Mutations in a minibinder against MutT

The target was the DNA mismatch repair protein MutT from Veronia nyctiphanis.

Target sequence: MLLIKRIKGDRVYWVFPGGSVEEGETLEEALVREAREETDLVITEWSPVFSIFTDGRKAHFYLCPTSCRTVQLGDGPEKLRQSAHNRYELQWTKISEVCHLELFPLEGKYLAIQFLSS

Starting minibinder: RLDLDEILNIPDGPHIYGKPSSVDGEFALLIPIDETSTRNWSPERLARADAAAEELRRRMEEWLAQ

Co-folded model of the target and the binder:
Amino acid sequence: MLLIKRIKGDRVYWVFPGGSVEEGETLEEALVREAREETDLVITEWSPVFSIFTDGRKAHFYLCPTSCRTVQLGDGPEKLRQSAHNRYELQWTKISEVCHLELFPLEGKYLAIQFLSS
Amino acid sequence: RLDLDEILNIPDGPHIYGKPSSVDGEFALLIPIDETSTRNWSPERLARADAAAEELRRRMEEWLAQ
Repeated sequence: MLLIKRIKGDRVYWVFPGGSVEEGETLEEALVREAREETDLVITEWSPVFSIFTDGRKAHFYLCPTSCRTVQLGDGPEKLRQSAHNRYELQWTKISEVCHLELFPLEGKYLAIQFLSS
Repeated sequence: RLDLDEILNIPDGPHIYGKPSSVDGEFALLIPIDETSTRNWSPERLARADAAAEELRRRMEEWLAQ
């Protein structure tokens, strides 16, 4: 699955490509927009798989199969905020290796491992 | 293995929508989308959701440490 490696000062950690619903947007509209902003991919298929609650917000996780392996940061906030002290790198990661990463949020990491490992 | 049924049955807590398929040998994205409607929740509703999420995190951390 695709993760974002974040290098912020001395910290190296991983996050899922995603974001928040904007005003007037459905969850699915935000999903398509965030996929384009975060990965430059145009997704056409998705399945909601689980939700978590963190920091006072409910996050819905969508599984999106893709045939395209080539990814880059799109024109989202991450690309605009990059600097020597705040970098974002897209990383294809095997689900079997995810347990070794500092991937946040932890509830998302755990459920991804539990439900996507076979 | 880990029994999550009690946690996943708490209203407004974490939920599972379906059975994920294996993605080994295929490429997929797993994308979280945060809804903003929770800002309209009562303090009691938010506290209940936080408690469910904290309990899930605690059990997950114990399980991963084994």

All structures and binding effects described here were predicted by computation, and none was measured in a laboratory.

Round 1 tried S21R, which was predicted to bind about as well as the starting design, our initial template. In a binder loop, Ser21 had only grazed the target's Leu116. Arg21 made a backbone hydrogen bond to target Phe115, and binder Val23 engaged Leu116, but binder Tyr17 lost its hydrogen bond to target His60. The gains and the loss may have cancelled, and the template stayed as it was.

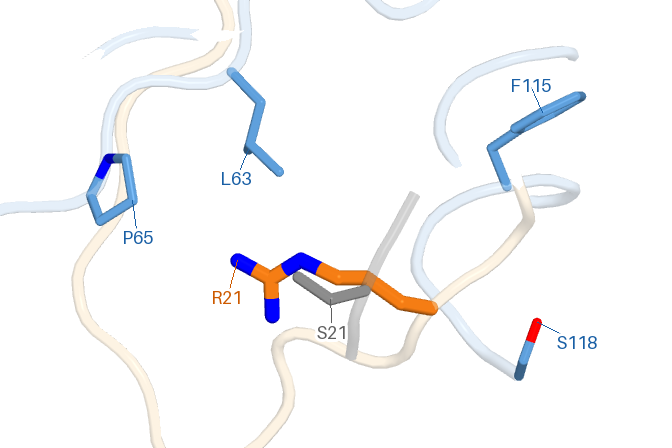
S21R near target Leu63, Pro65, Phe115 and Ser118, with the old side chain in gray, the new one in orange and target residues in blue. The close-ups each come from a single predicted structure, whose polar contacts are dashed; the discussion ignores those that don't recur across predictions.

In round 2, D34V made no real difference in silico. Asp34, on the binder's strand, hydrogen-bonded through its backbone to target Gly19 and Val21, touched Ser20 and formed a salt bridge with Arg57. Valine kept the backbone bonds and the Ser20 contact, and traded the salt bridge for packing against Arg57 and Ala59. The charge appeared dispensable, but the mutation was not adopted.

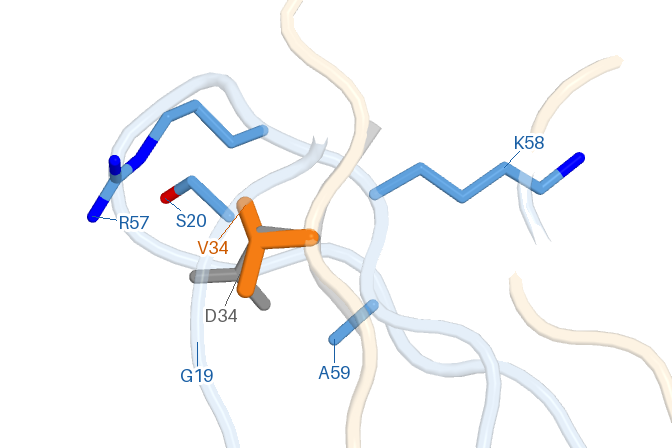
D34V with target Gly19, Ser20, Arg57, Lys58 and Ala59.

M60L, in round 3, was level with the template by the score. Met60 lay in the binder's second helix, against Glu107, Tyr110 and Leu111 of a target helix. Leucine, a hydrophobic residue of similar size, met the same partners, and methionine was retained.

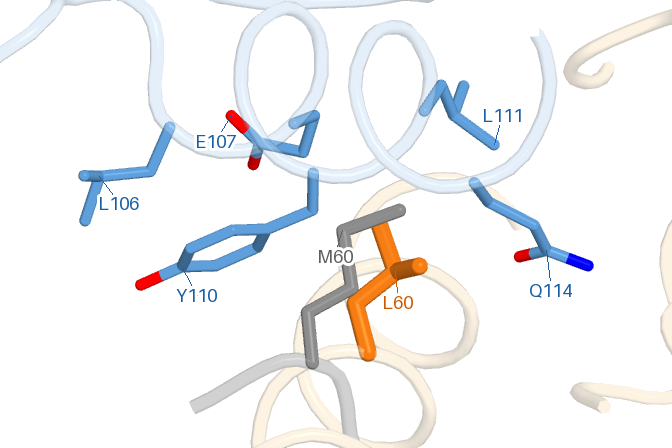
M60L beside target Leu106, Glu107, Tyr110, Leu111 and Gln114.

Round 4 introduced F27W, and predicted binding was essentially unchanged. Phe27, in the loop just before the binder's strand, rested against target Arg69 and Trp92 and made a backbone hydrogen bond to Thr66. Tryptophan did the same, while binder Val23 picked up target Leu116. The larger ring seemed to fit without offering an advantage, so it was left out.

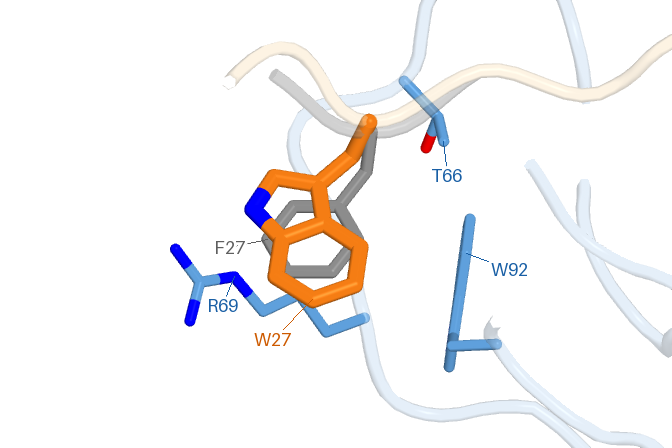
F27W with target Thr66, Arg69 and Trp92.

Round 5 tested M60A, which outperformed the template in silico. Alanine gave up methionine's contacts with target Glu107 and Leu111 and kept Tyr110. Around it, binder Leu56 gained target Tyr110, Trp63 gained Ile113 and Leu64 gained Lys109, although binder Leu46 lost target Phe53. Since leucine had changed nothing, I would infer that removing bulk let the two helices settle together more favorably. The M60A design became the template.

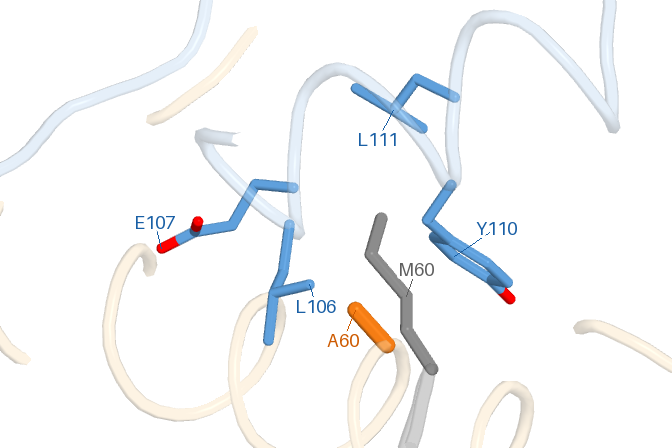
M60A facing target Leu106, Glu107, Tyr110 and Leu111.

With L29V in round 6, the design was predicted to bind worse. Leu29, on the binder's strand, had reached target Leu2, Leu41 and Thr66. Valine held the backbone hydrogen bond to Cys64, but of those side-chain partners it kept only Leu2. Binder Ala28 also lost its backbone bond to Leu2, and a few other contacts came and went. Valine suits strands in general, but it was probably too short for this recess, so leucine stayed.

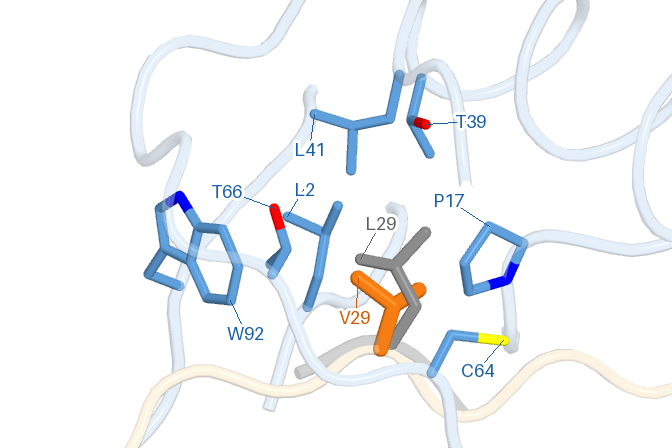
L29V among target Leu2, Pro17, Thr39, Leu41, Cys64, Thr66 and Trp92.

W63M came in round 7 and was inferior to the template by the score. Near the end of the binder's second helix, Trp63 had spanned target Tyr110, Ile113 and Gln114, whereas methionine reached only Tyr110. A narrow, flexible chain presumably could not cover the helix surface as the broad indole ring did, and the tryptophan was kept.

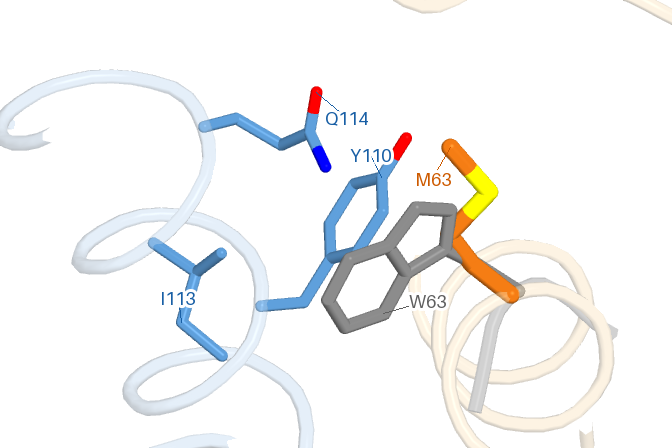
W63M against target Tyr110, Ile113 and Gln114.

In round 8, E35K was expected to be a far weaker binder and was discarded. Glu35, just past the binder's strand, had made a backbone hydrogen bond to target Lys58 and a hydrogen bond to His60, lying against both. The variant was modelled in a different pose, with Lys35 beside target Pro65 and Thr66, bonded to the Thr66 backbone and forming a salt bridge with Glu45. A positive charge next to Lys58 and His60 plausibly disfavored the original arrangement, and the new salt bridge did not compensate.

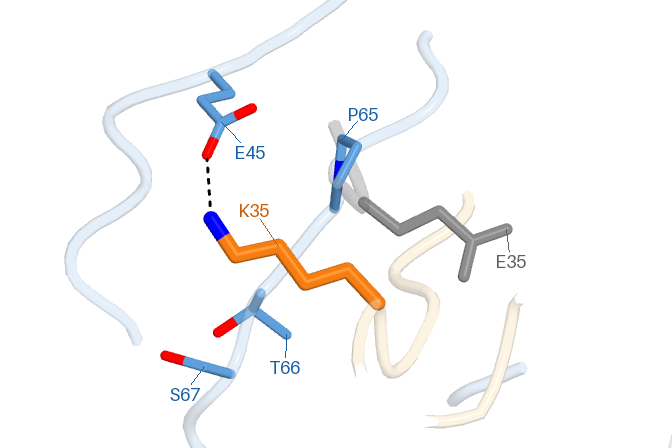
E35K with target Glu45, Pro65, Thr66 and Ser67, the old binder laid onto the new pose.

Round 9 brought G18L, which underperformed in silico and was set aside. Gly18, in a binder loop, only brushed target Pro48 and Val49. Leucine extended that faint contact to Ser47 and Phe115 without packing firmly anywhere. The contacts do not explain the decline, though the loop may need a backbone conformation that comes more easily to glycine.

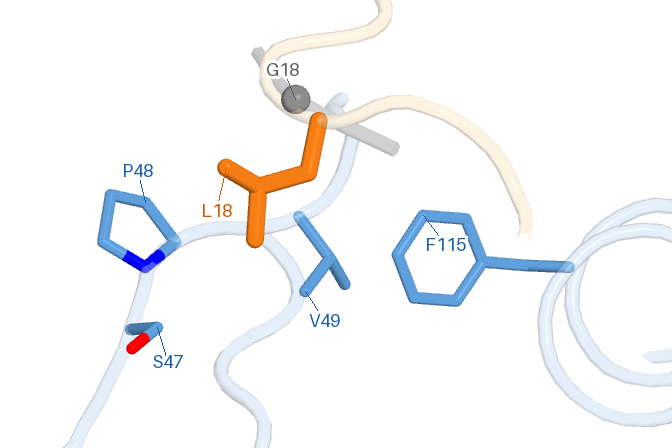
G18L near target Ser47, Pro48, Val49 and Phe115.

L56K, in round 10, was predicted to bind worse than the template. Leu56 in the binder's second helix had nestled against target Glu107, Tyr110 and Leu111. Lysine instead formed a salt bridge with Glu107 and hydrogen bonds to Thr54 and the Phe53 backbone. The binder shifted as well: its Ile7 and Pro14 found new partners on the target helix, while His15 lost a bond to target Ser51, Pro20 lost target Leu116 and Ile31 lost target Pro17. The polar bonds apparently did not repay the lost hydrophobic fit, so Leu56 remained.

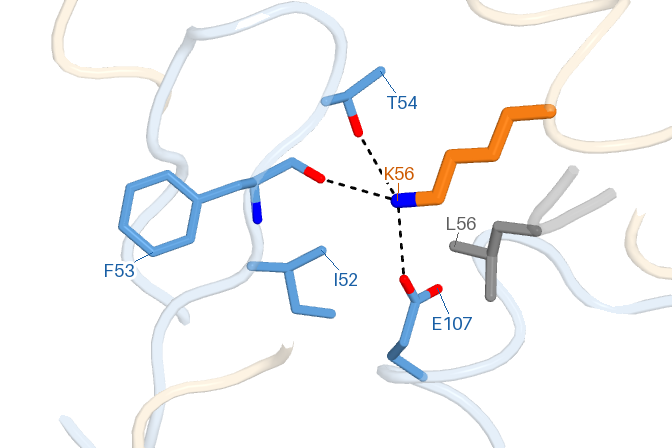
L56K with target Ile52, Phe53, Thr54 and Glu107, the old binder laid onto the new pose.

For round 11 the mutation was I16V, and it was superior by the score. Ile16, in a binder loop, had touched target Phe50 and Phe115, and valine retained only Phe115 in this model. Elsewhere, binder Leu30 gained target Leu116 and binder Ala60 gained Leu106. Trimming a methyl group may have allowed other parts of the binder to seat more closely. The template now carried M60A+I16V.

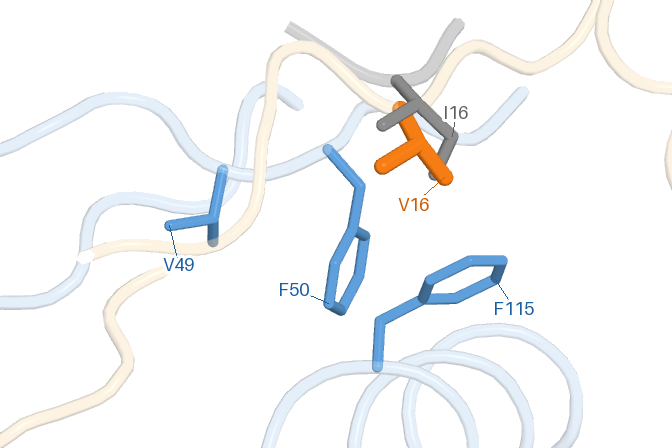
I16V beside target Val49, Phe50 and Phe115.

Round 12 tried I33E, which severely underperformed in silico and was dropped. Ile33, on the binder's strand, had sat against Ala30, Leu31 and Glu34 of a target helix and against Tyr62, with a backbone hydrogen bond to target His60. The variant could not be placed reliably, so its contacts are unknown. Burying a carboxylate in this largely hydrophobic site, close to the target's own Glu34, would probably be costly.

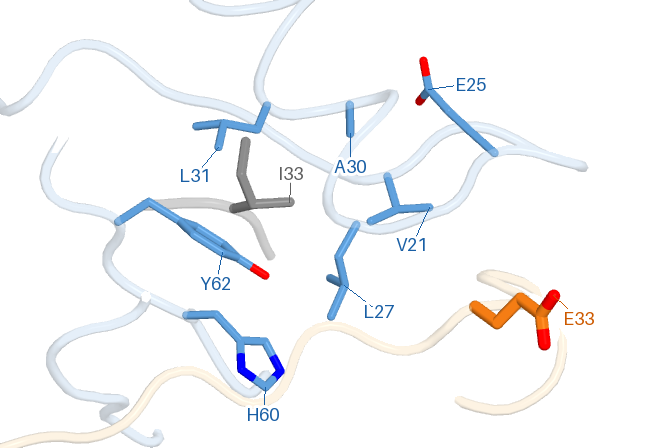
I33E laid onto the earlier design's pose, with target Val21, Glu25, Leu27, Ala30, Leu31, His60 and Tyr62.

Round 13 applied L29V to the updated template, giving what was expected to be a weaker binder. As before, valine kept target Leu2 and the backbone bond to Cys64 but fell short of Leu41 and Thr66, and binder Ala28 lost its backbone bond to Leu2. A new contact between binder Leu30 and target Leu63 did not offset this. The same result on both templates strengthened the case for leucine's reach, and Leu29 stayed.

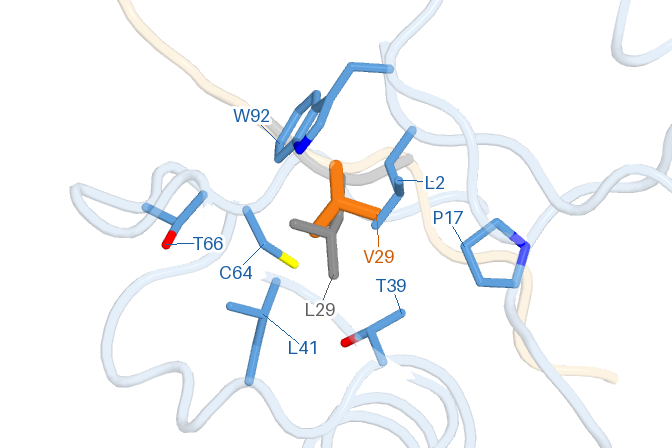
L29V on the updated template, with target Leu2, Pro17, Thr39, Leu41, Cys64, Thr66 and Trp92.

In round 14, H15L was predicted to bind much worse and was not kept. His15, in a binder loop, made a backbone hydrogen bond to Ser51 on a target strand, and leucine preserved it. The contacts therefore leave this large drop unexplained. Histidine may help shape the loop, but that is conjecture.

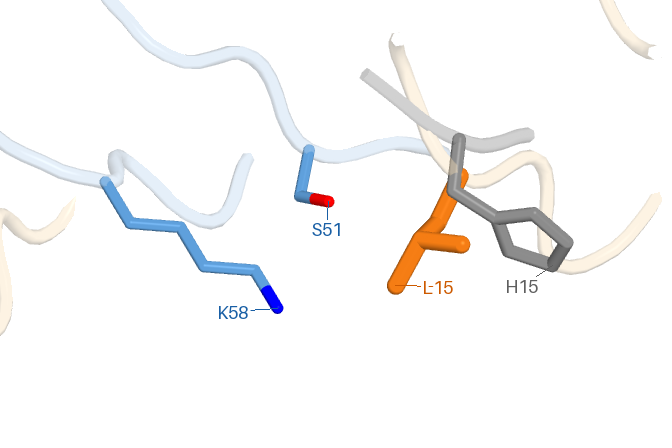
H15L next to target Ser51 and Lys58.

L46I, in round 15, neither outperformed nor underperformed the template in silico. Leu46, early in the binder's second helix, only skimmed target Phe53 and Gly56, and isoleucine skimmed Phe53 alone. With so little contact at stake, the change in branching seemed immaterial, and the template was unchanged.

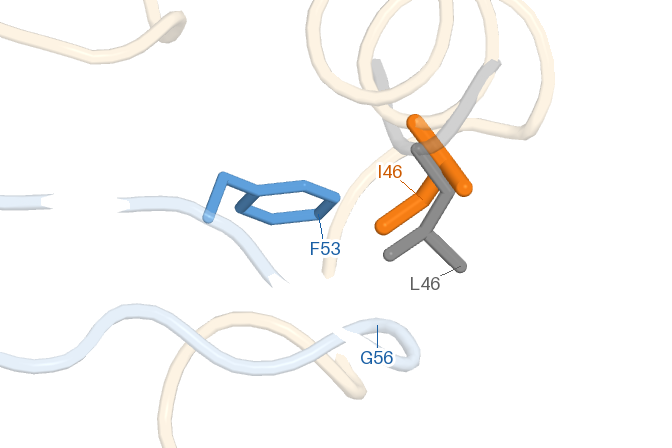
L46I near target Phe53 and Gly56.

Round 16 made P14W, which was far inferior by the score. Pro14, in a binder loop, had been in marginal contact with target Ser51 and Ile52. Tryptophan reached target Leu111, and binder Gly13, Leu30 and Leu56 gained contacts with target Phe53, Ala112 and Ile52, respectively. However, binder Leu4 lost target Tyr110, Leu8 lost Phe115 and Tyr17 lost its hydrogen bond to Ser51. The bulky ring, or the loss of proline's rigidity, may have displaced the binder's first helix and loop. Proline was retained.

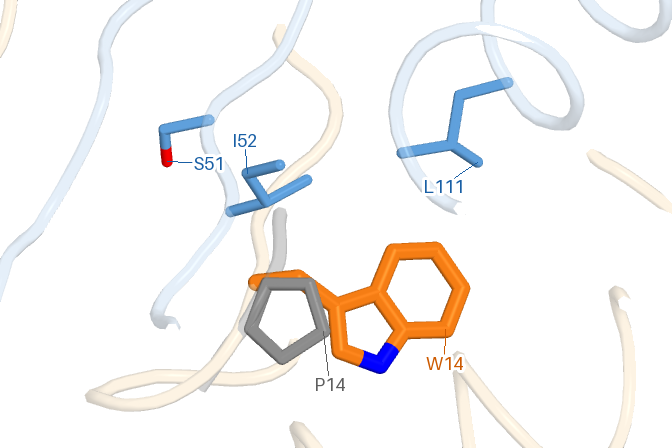
P14W with target Ser51, Ile52 and Leu111.

With L46H in round 17, predicted binding stayed about the same, as did the template. Histidine made the same glancing contact with target Phe53 and Gly56 as leucine had. Together with the isoleucine result, this suggested a peripheral position that tolerates both polar and nonpolar side chains.

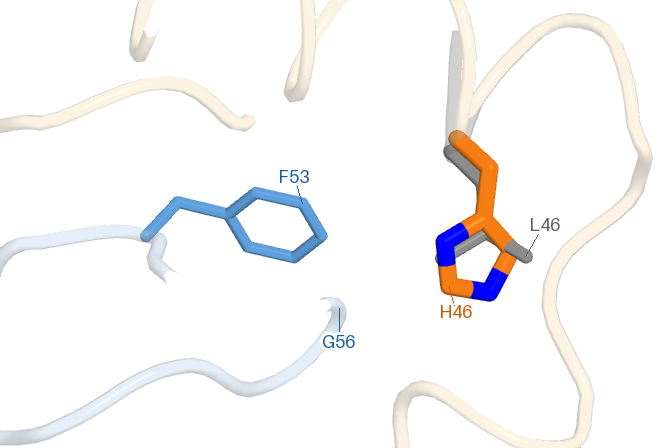
L46H beside target Phe53 and Gly56.

Round 18 tested D34I, which was predicted to bind better and became the template. By now binder Asp34 no longer showed its salt bridge to target Arg57. Isoleucine kept the backbone bonds to Gly19 and Val21 and the Ser20 contact, and added packing against Arg57 and Ala59, while binder Pro20 lost target Val49 and Leu63. Valine had reached the same partners in round 2 without a gain. Isoleucine's extra carbon may fill the site better, or replacing aspartate may have cost less once the salt bridge was gone. Because the templates differed, these explanations cannot be separated.

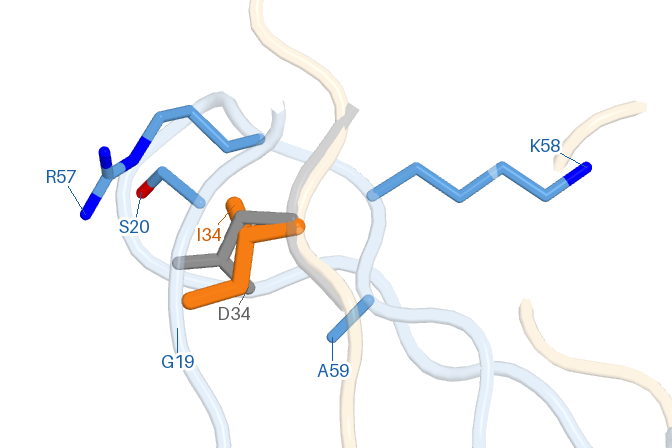
D34I with target Gly19, Ser20, Arg57, Lys58 and Ala59.

The best design overall carried I16V+D34I+M60A. It was expected to be a far stronger binder than the starting design, and its interface was modelled with confidence.

Final minibinder: RLDLDEILNIPDGPHVYGKPSSVDGEFALLIPIIETSTRNWSPERLARADAAAEELRRRAEEWLAQ

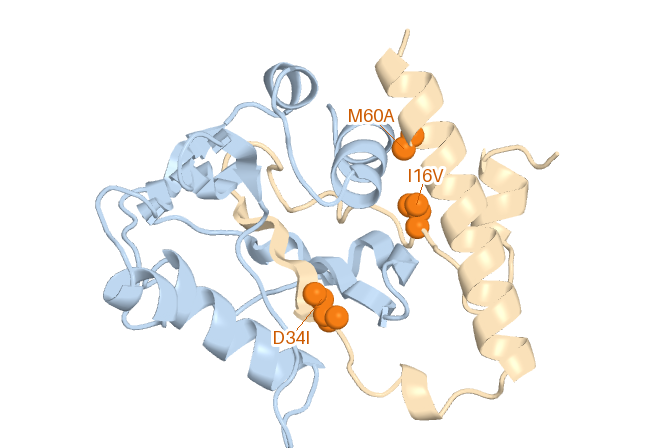
The final complex, with the target in pale blue, the binder in pale orange and side chains that differ from the start as orange spheres.

For this target, the predictions favor a binder strand that hydrogen-bonds to the backbone of target His60, Tyr62 and Cys64 on one side and Gly19 and Val21 on the other. Its side chains should be largely hydrophobic: leucine at binder position 29 to reach target Leu2 and Leu41, and isoleucine at 33 and 34. Binder Leu30, Ile31 and Pro32 also carry this interface, though they were never varied. Just beyond the strand, glutamate at 35 suits target Lys58 and His60.

Against the target helix bearing Tyr110, the models prefer a small alanine at binder position 60, flanked by hydrophobic Leu56 and broad, aromatic Trp63. In the binder loop running along target Val49 to Ser51, they favor valine at 16 and keeping Pro14, His15 and Gly18, with the untested Tyr17 supplying packing and hydrogen bonds. Binder positions 21, 27 and 46 tolerated the mutations tried. The changes to avoid, on these predictions, are a buried charge at 33, lysine at 35 or 56, smaller side chains at 29 or 63, and large hydrophobic replacements at 14, 15 or 18.